# A nanobody against a flavobacterial phosphopantetheinyl transferase

A surface that mixes oily and charged groups poses a double problem. A binder gains by shielding the nonpolar side chains from water, but it must also compensate the polar groups that lose water along the way. The site studied here, on a 4'-phosphopantetheinyl transferase family protein from Flavobacteriaceae, was of this kind: its helices and loops displayed leucines and a phenylalanine among many acidic residues.

The target sequence, possibly a single domain of the protein: MPLYKTIKPNSYTSIFVWKIEESFDELLENTPLTERSENRLLSMKSELHQRGFLSVRHLLKAAGYNDFDLYYTDNGKPHLKDGNHISITHSFTFSALIISDIEVGIDIEKNREKIKIIQHKFVNFERGFIHEDDD

The starting nanobody (VHH): QVQLVETGGGLVQPGGSLRLSCAASGFDISKSRLGWARQVPGKGLEWVSYIIKSGRTLYQDSVKGRFTISRDNAKSTVYLQMNSLKPEDTAVYYCATISYDEETGNLTGSWGQGTQVTVSS

Modelled complex:
Amino acid sequence: MPLYKTIKPNSYTSIFVWKIEESFDELLENTPLTERSENRLLSMKSELHQRGFLSVRHLLKAAGYNDFDLYYTDNGKPHLKDGNHISITHSFTFSALIISDIEVGIDIEKNREKIKIIQHKFVNFERGFIHEDDD
Amino acid sequence: QVQLVETGGGLVQPGGSLRLSCAASGFDISKSRLGWARQVPGKGLEWVSYIIKSGRTLYQDSVKGRFTISRDNAKSTVYLQMNSLKPEDTAVYYCATISYDEETGNLTGSWGQGTQVTVSS
Repeated sequence: MPLYKTIKPNSYTSIFVWKIEESFDELLENTPLTERSENRLLSMKSELHQRGFLSVRHLLKAAGYNDFDLYYTDNGKPHLKDGNHISITHSFTFSALIISDIEVGIDIEKNREKIKIIQHKFVNFERGFIHEDDD
Repeated sequence: QVQLVETGGGLVQPGGSLRLSCAASGFDISKSRLGWARQVPGKGLEWVSYIIKSGRTLYQDSVKGRFTISRDNAKSTVYLQMNSLKPEDTAVYYCATISYDEETGNLTGSWGQGTQVTVSS
């Protein structure tokens, strides 16, 4: 089930979860990408990472955005151009994003049968950055 | 048996053009992801362009707008049209299939022997 779950913890926060079952080709086919995102895909050595990356673009679409609505700070954190707050996480099997008009974070534990979604209190700090060493 | 043979390399002046060809045998290129990679002297191997099964293409930002990957399924051939060549495009260019290991999920591929492209005055 591609779009696996949609959760609205409150009226200003939405969480989208994708179960990654599609091939690289299927995920890429009709997904508009920025030049930065294309370059990142070509530099990745793992198809699992590539599929995770692309599945996040599908989550963006489900939330009413696309890849062109993101920008990144120097530390690699994604931000939405409209000023809403976003946090993105993925594992080998699932990806998730949370969008809110306040600061929020989300994390998926790796190698789990179930997705553990952690909504931390609304502060300036995110937890569970997917690009940290988590092996 | 999968085989890939690149041709079309050579010496060209800056601003010139070359068309690389990759003759494929032993598989159906219409059902494969294929790409061109290059080995710049003294540097690592880098992907230049992909073409996926549906025909959608991806390009490294340094070549986008100048290079075009295409394929002719009837001739079992993949092409790289290289325009507006620069000295930094000098490299050995390889055609490759892009597949993955079912157990690890890592990208793998079969590679040709490569063709030299030299862009120099």

All structures and effects on binding were computed, and none was measured. Numbering runs sequentially along each chain rather than by an antibody scheme.

In the starting model, the binder's CDR2 (the second of its three variable loops) placed Tyr50, Ile52 and Leu58 over the patch formed by target Phe24, Leu28 and Leu42. Arg33 of CDR1 paired with target Asp25 and Glu47, CDR3 lay against that same glutamate, and framework Lys64 formed a salt bridge with target Glu38. Each candidate was made from, and compared with, the best design so far, called the reference.

## 1. Leu58→Ile

Leu58→Ile, in CDR2, was predicted to strengthen binding. Leucine had rested on target Leu28 and Glu38. Isoleucine kept those partners and also reached target Leu41 and Leu42, while binder Ile52 gained contact with target Glu29. Since the side chains are isomers, the benefit probably came from shape, with branching nearer the backbone fitting the leucine patch better. This candidate became the reference.

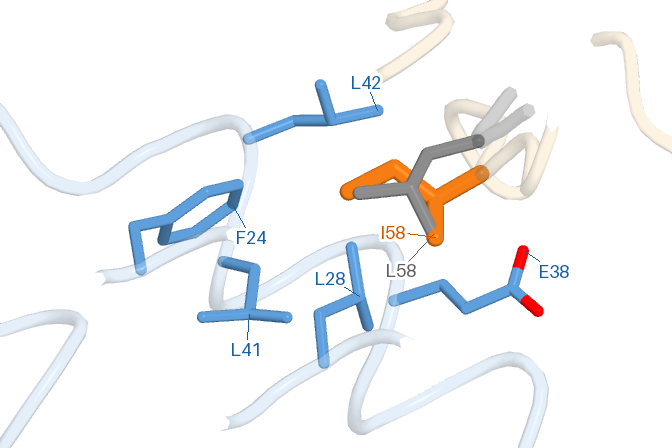
Leu58→Ile, with the old side chain in gray, the new one in orange, and target Phe24, Leu28, Glu38, Leu41 and Leu42 in blue. Only one of the repeated predictions is pictured each time, with dashes for its possible hydrogen bonds; the text follows the consensus of the predictions, so the two can differ.

## 2. Ile52→His

Ile52→His, also in CDR2, was expected to hurt badly. Isoleucine had lain against target Phe24, Asp25, Leu28 and Glu29, whereas the histidine variant could not be placed reliably on the target. A flat, polar imidazole was presumably a poor cover for the phenylalanine and leucine. Ile52 stayed.

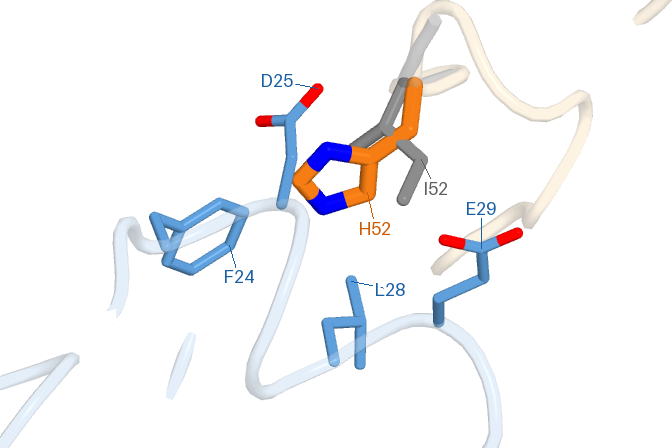
Ile52→His laid onto the reference pose, beside target Phe24, Asp25, Leu28 and Glu29.

## 3. Tyr100→Phe

With Tyr100→Phe in CDR3, predicted binding was essentially unchanged. Either ring leaned on target Glu47, suggesting that the hydroxyl contributed little. A new hydrogen bond from the backbone of binder Gly105 to target Ser46 brought no evident advantage, and the edit was not kept.

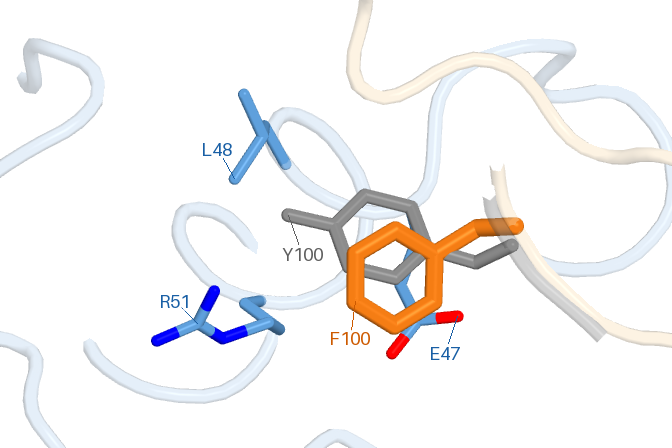
Tyr100→Phe near target Glu47, Leu48 and Arg51.

## 4. Arg56→Ser

The CDR2 edit Arg56→Ser was predicted to impair binding severely. Arginine had touched target Leu28 and hydrogen-bonded to the backbone of Leu28, Glu29 and Thr31, where a helix gives way to a loop. Carbonyls at a helix end often lack partners and suit a guanidinium group well. Serine, probably too short to serve them, yielded no trustworthy complex and was dropped.

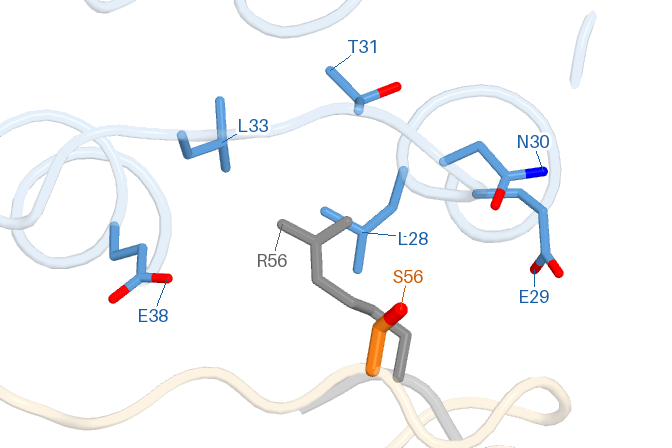
Arg56→Ser with target Leu28, Glu29, Asn30 and Thr31.

## 5. Leu107→Arg

Leu107→Arg, in CDR3, was predicted to boost binding. Leucine's packing against target Lys45 and Glu47 gave way to a hydrogen bond from arginine to the backbone of target Met44. This polar loop seemed better matched by a long hydrogen-bond donor than by a hydrocarbon, and the nearby Glu47 may have favored the positive charge. The edit was carried forward with Ile58.

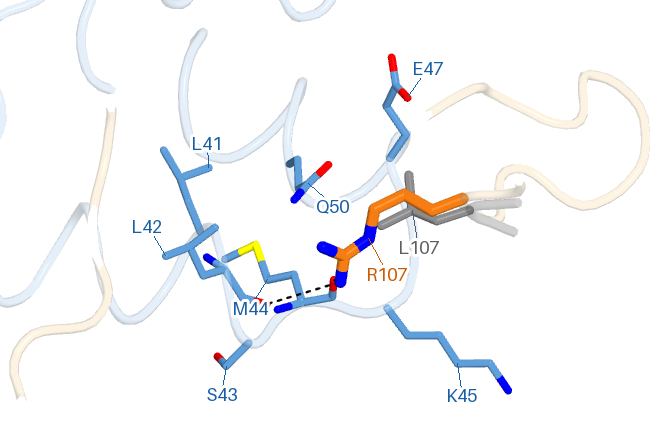
Leu107→Arg alongside target Met44, Lys45, Glu47 and Gln50.

## 6. Arg107→Tyr

Predicted binding was greatly reduced by Arg107→Tyr. Where arginine had bonded to the backbone of target Met44, tyrosine left the whole binding arrangement uncertain. Loss of charge alone was an unlikely explanation, because neutral leucine had been tolerated here. The broad, rigid ring may have fitted less readily than either aliphatic chain. The reference kept Arg107.

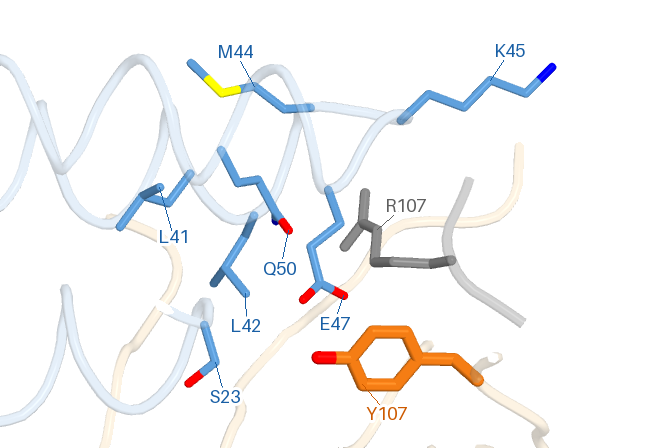
Arg107→Tyr overlaid on the reference pose, near target Met44, Lys45, Glu47 and Gln50.

## 7. Arg33→Ala

Arg33→Ala, in CDR1, was predicted to weaken binding sharply. Arginine had lain on target Phe24 while forming salt bridges with Asp25 and Glu47, answering both the oily and the acidic character of the site. A methyl group has neither that reach nor that charge, which may explain why no dependable pose emerged. The edit was discarded.

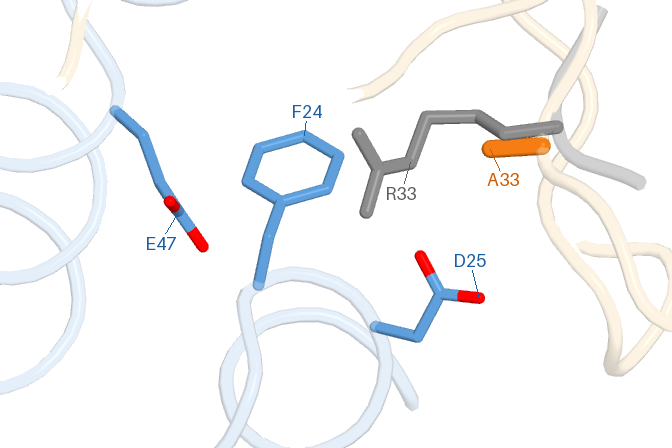
Arg33→Ala facing target Phe24, Asp25 and Glu47.

## 8. Ile52→Leu

Ile52→Leu was expected to hurt a great deal. Isoleucine's seat on target Phe24, Asp25, Leu28 and Glu29 had no reliable counterpart in the variant, whose placement was uncertain. Leucine has the same size and similar hydrophobicity, so this result, together with histidine's, suggested a need for isoleucine's particular β-branched shape. Ile52 was again retained.

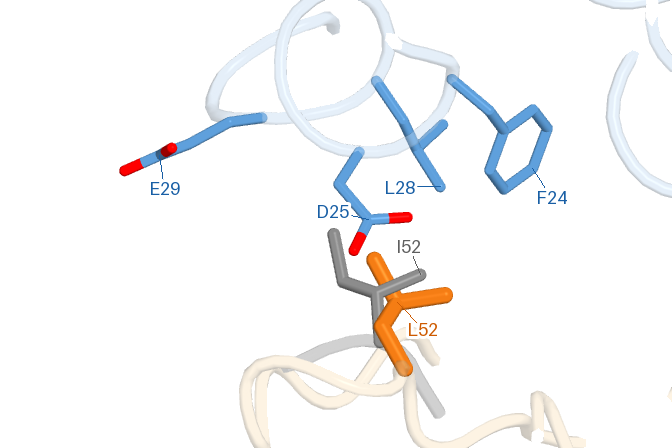
Ile52→Leu among target Phe24, Asp25, Leu28 and Glu29.

## 9. Arg56→Thr

Arg56→Thr was predicted to diminish binding. Threonine still touched target Leu28 and made a hydrogen bond to Glu29, but arginine's bonds to the target backbone were gone. Nearby, binder Ser54 switched from packing against Glu29 to hydrogen-bonding with it, and binder Ile52 lost contact with that residue.

The new bonds apparently did not replace the old ones. Threonine's extra methyl may have preserved enough packing to make the loss milder than serine's. The reference stood.

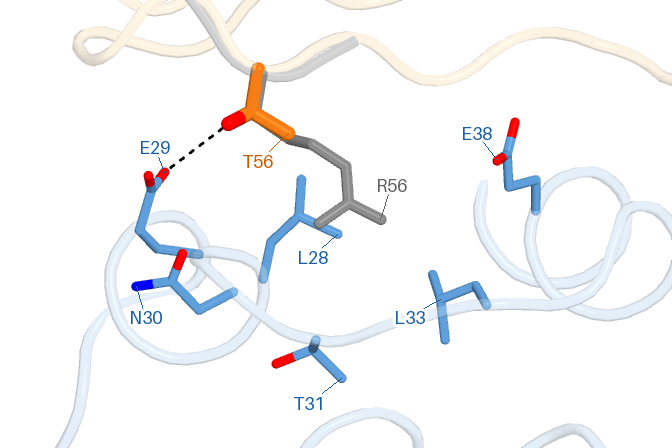
Arg56→Thr beside target Leu28, Glu29, Asn30 and Thr31.

## 10. Tyr50→Thr

For Tyr50→Thr in CDR2, predicted binding was drastically reduced. Tyrosine had spanned target Phe24 and Leu42, linking separate parts of the nonpolar patch. With threonine the complex could not be modelled with confidence, plausibly because so short a side chain left that space unfilled. Tyr50 remained.

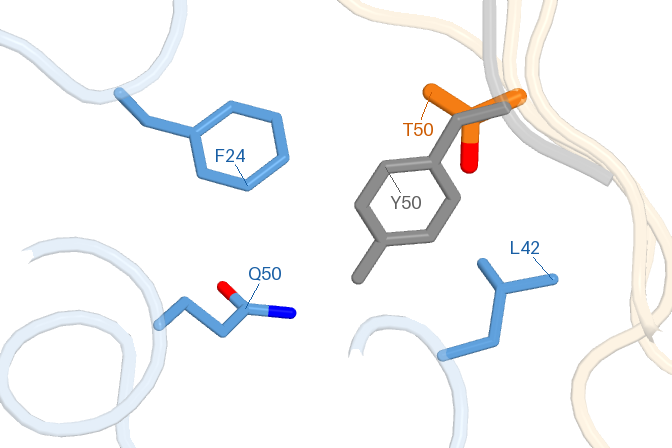
Tyr50→Thr superimposed on the reference pose, with target Phe24, Leu42 and Gln50.

## 11. Lys53→Ile

Lys53→Ile, in CDR2, left predicted binding about the same. Both residues hydrogen-bonded to target Asp25 through their own backbone, so the interaction survived the swap. Despite its acidic neighbor, lysine's charge seemed to add little. The edit was not adopted.

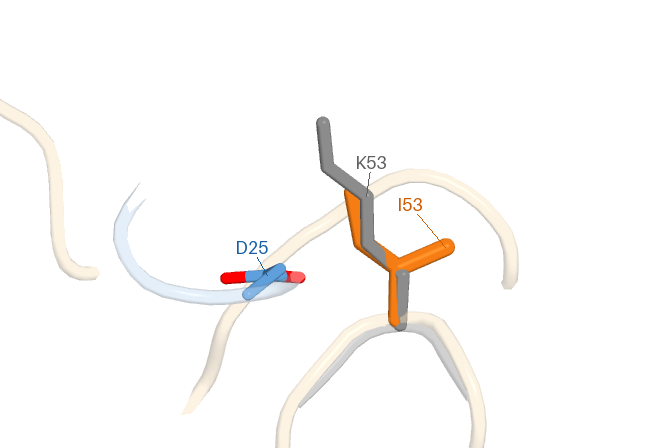
Lys53→Ile next to target Asp25.

## 12. Tyr59→Gln

Tyr59→Gln, in CDR2, was predicted to weaken binding. The backbone at this position bonded to target Glu38 both before and after, so the contacts did not explain the loss. One possibility was that the aromatic ring supported the binder's own structure beside Ile58. Tyrosine was kept.

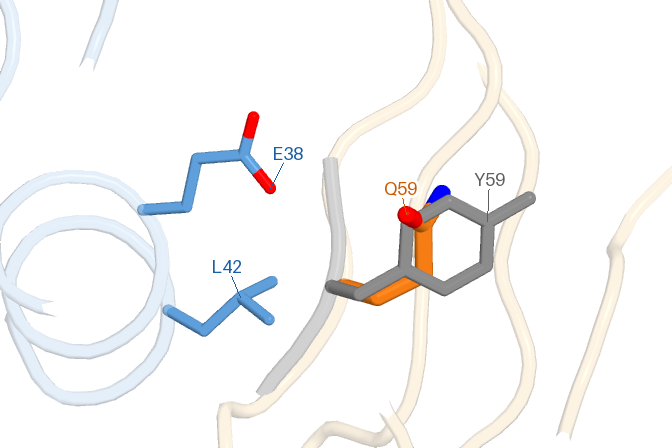
Tyr59→Gln with target Glu38 and Leu42.

## 13. Gly105→Ser

Gly105→Ser, in CDR3, was expected to help. Glycine had shared a main-chain hydrogen bond with target Glu47, whereas serine merely grazed target Leu48. The gains appeared elsewhere in the loop: binder Glu102 formed a salt bridge with target Arg51, and binder Arg107 added a hydrogen bond to the backbone of target Lys45 and settled against Glu47.

Serine permits fewer backbone conformations than glycine, so it may have favored a loop shape that positioned its neighbors better. It joined Ile58 and Arg107 in the new reference.

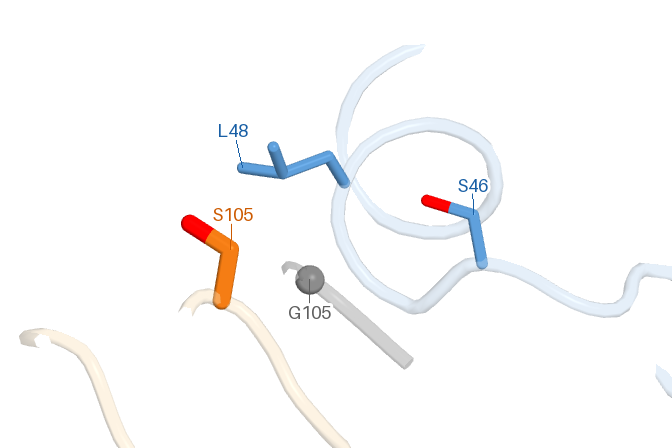
Gly105→Ser near target Ser46 and Leu48.

## 14. Tyr59→Phe

Predicted binding was practically unchanged after Tyr59→Phe. The main-chain bond to target Glu38 persisted, and binder Arg56 picked up packing against target Glu29. Set beside the glutamine result, this suggested that the ring mattered at position 59 while the hydroxyl was dispensable. The reference stayed as it was.

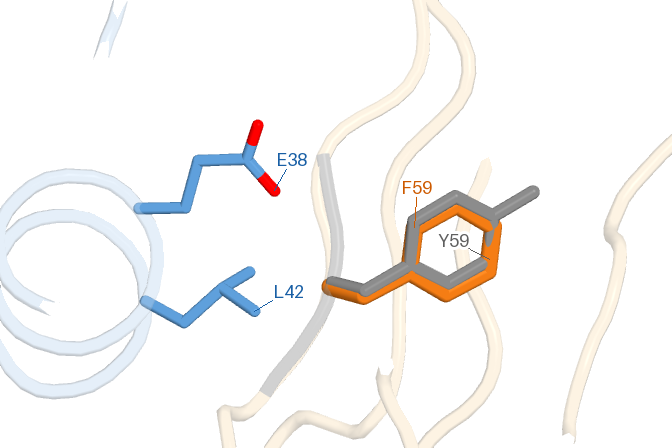
Tyr59→Phe, with the earlier binder laid onto the new pose, beside target Glu38 and Leu42.

## 15. Ile58→Leu

The reversion Ile58→Leu was predicted to impair binding. Leucine held on to target Leu28, Glu38 and, this time, Leu42, but it missed Leu41. The preference for isoleucine thus persisted after the CDR3 edits. In both comparisons only isoleucine reached Leu41, making that contact a likely source of its advantage. Ile58 was retained.

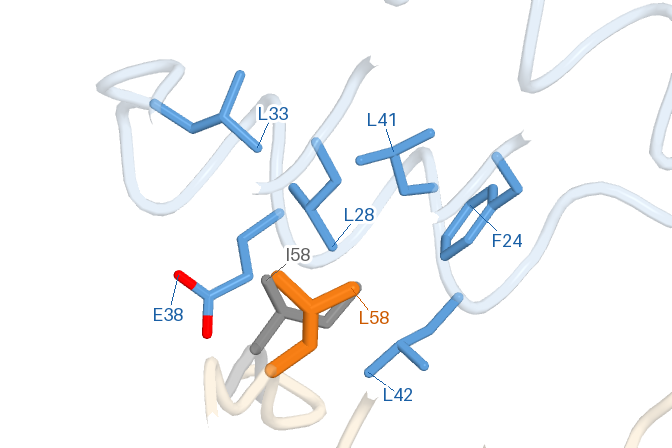
Ile58→Leu amid target Leu28, Glu38, Leu41 and Leu42.

## 16. Arg56→Tyr

Arg56→Tyr was expected to hurt. Tyrosine lay across target Leu28, Glu29 and Asn30 and bonded to the backbone of Thr31, while binder Lys64 gained packing against target Glu38. However, arginine's bonds to the backbone of Leu28 and Glu29 disappeared. Broader surface contact seemed unable to make up for them, and the edit was set aside.

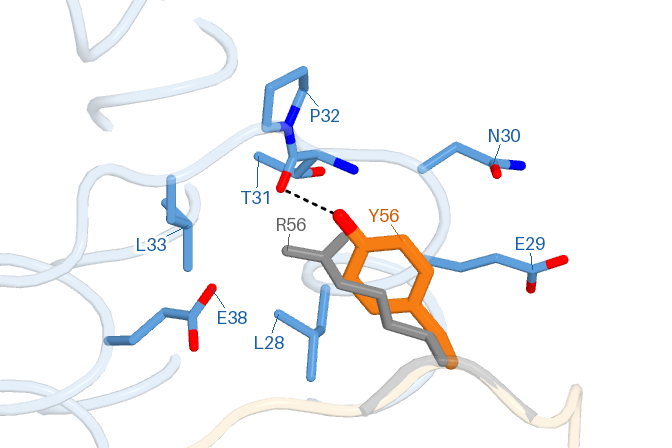
Arg56→Tyr against target Leu28, Glu29, Asn30, Thr31 and Pro32.

## 17. Ser54→Thr

Ser54→Thr, in CDR2, made no appreciable difference to predicted binding. Either residue rested against target Glu29. Extra packing of binder Arg56 on Glu29 and binder Lys64 on target Glu38 brought no clear benefit, so the added methyl appeared merely tolerated. Serine stayed.

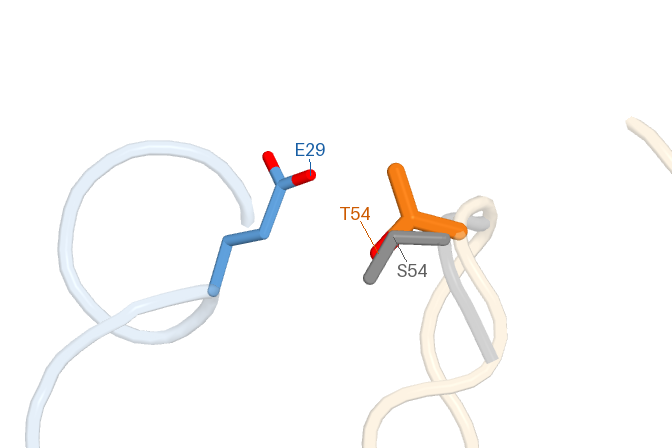
Ser54→Thr beside target Glu29.

## The resulting design

The best design was candidate 13, which carried Leu58→Ile + Gly105→Ser + Leu107→Arg. Its predicted binding was greatly improved over the start, and its interface was modelled with confidence.

Its sequence: QVQLVETGGGLVQPGGSLRLSCAASGFDISKSRLGWARQVPGKGLEWVSYIIKSGRTIYQDSVKGRFTISRDNAKSTVYLQMNSLKPEDTAVYYCATISYDEETSNRTGSWGQGTQVTVSS

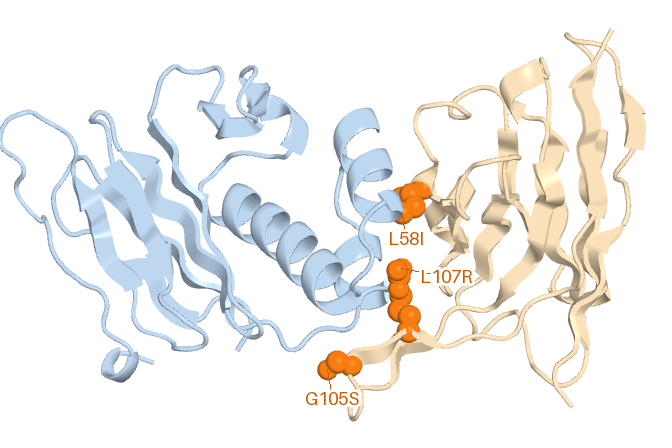
The whole complex, with the target in pale blue, the binder in pale orange, and binder Ile58, Ser105 and Arg107 as orange spheres.

## What this target wants from a binder

The predictions favored a closely fitted nonpolar cover over target Phe24, Leu28, Leu41 and Leu42. On the binder, that meant a large aromatic side chain at position 50 and isoleucine at 52 and 58, with framework Trp47, never varied, alongside.

Around this patch they favored arginines: binder Arg33 for target Asp25 and Glu47, Arg56 for the target backbone at Leu28, Glu29 and Thr31, and Arg107 for the backbone at Met44 and Lys45. Serine at binder position 105 and an aromatic ring at 59 were also preferred, probably for indirect, structural reasons. Positions 53, 54 and 100 accepted the substitutions tried without gain.

The edits to avoid, by these predictions, were shortening Arg33 or Tyr50, exchanging Arg56 for a hydroxyl-bearing residue, and placing histidine at 52, glutamine at 59 or tyrosine at 107. Even leucine was disfavored at 52 and 58, where hydrophobicity appeared to need a matching shape.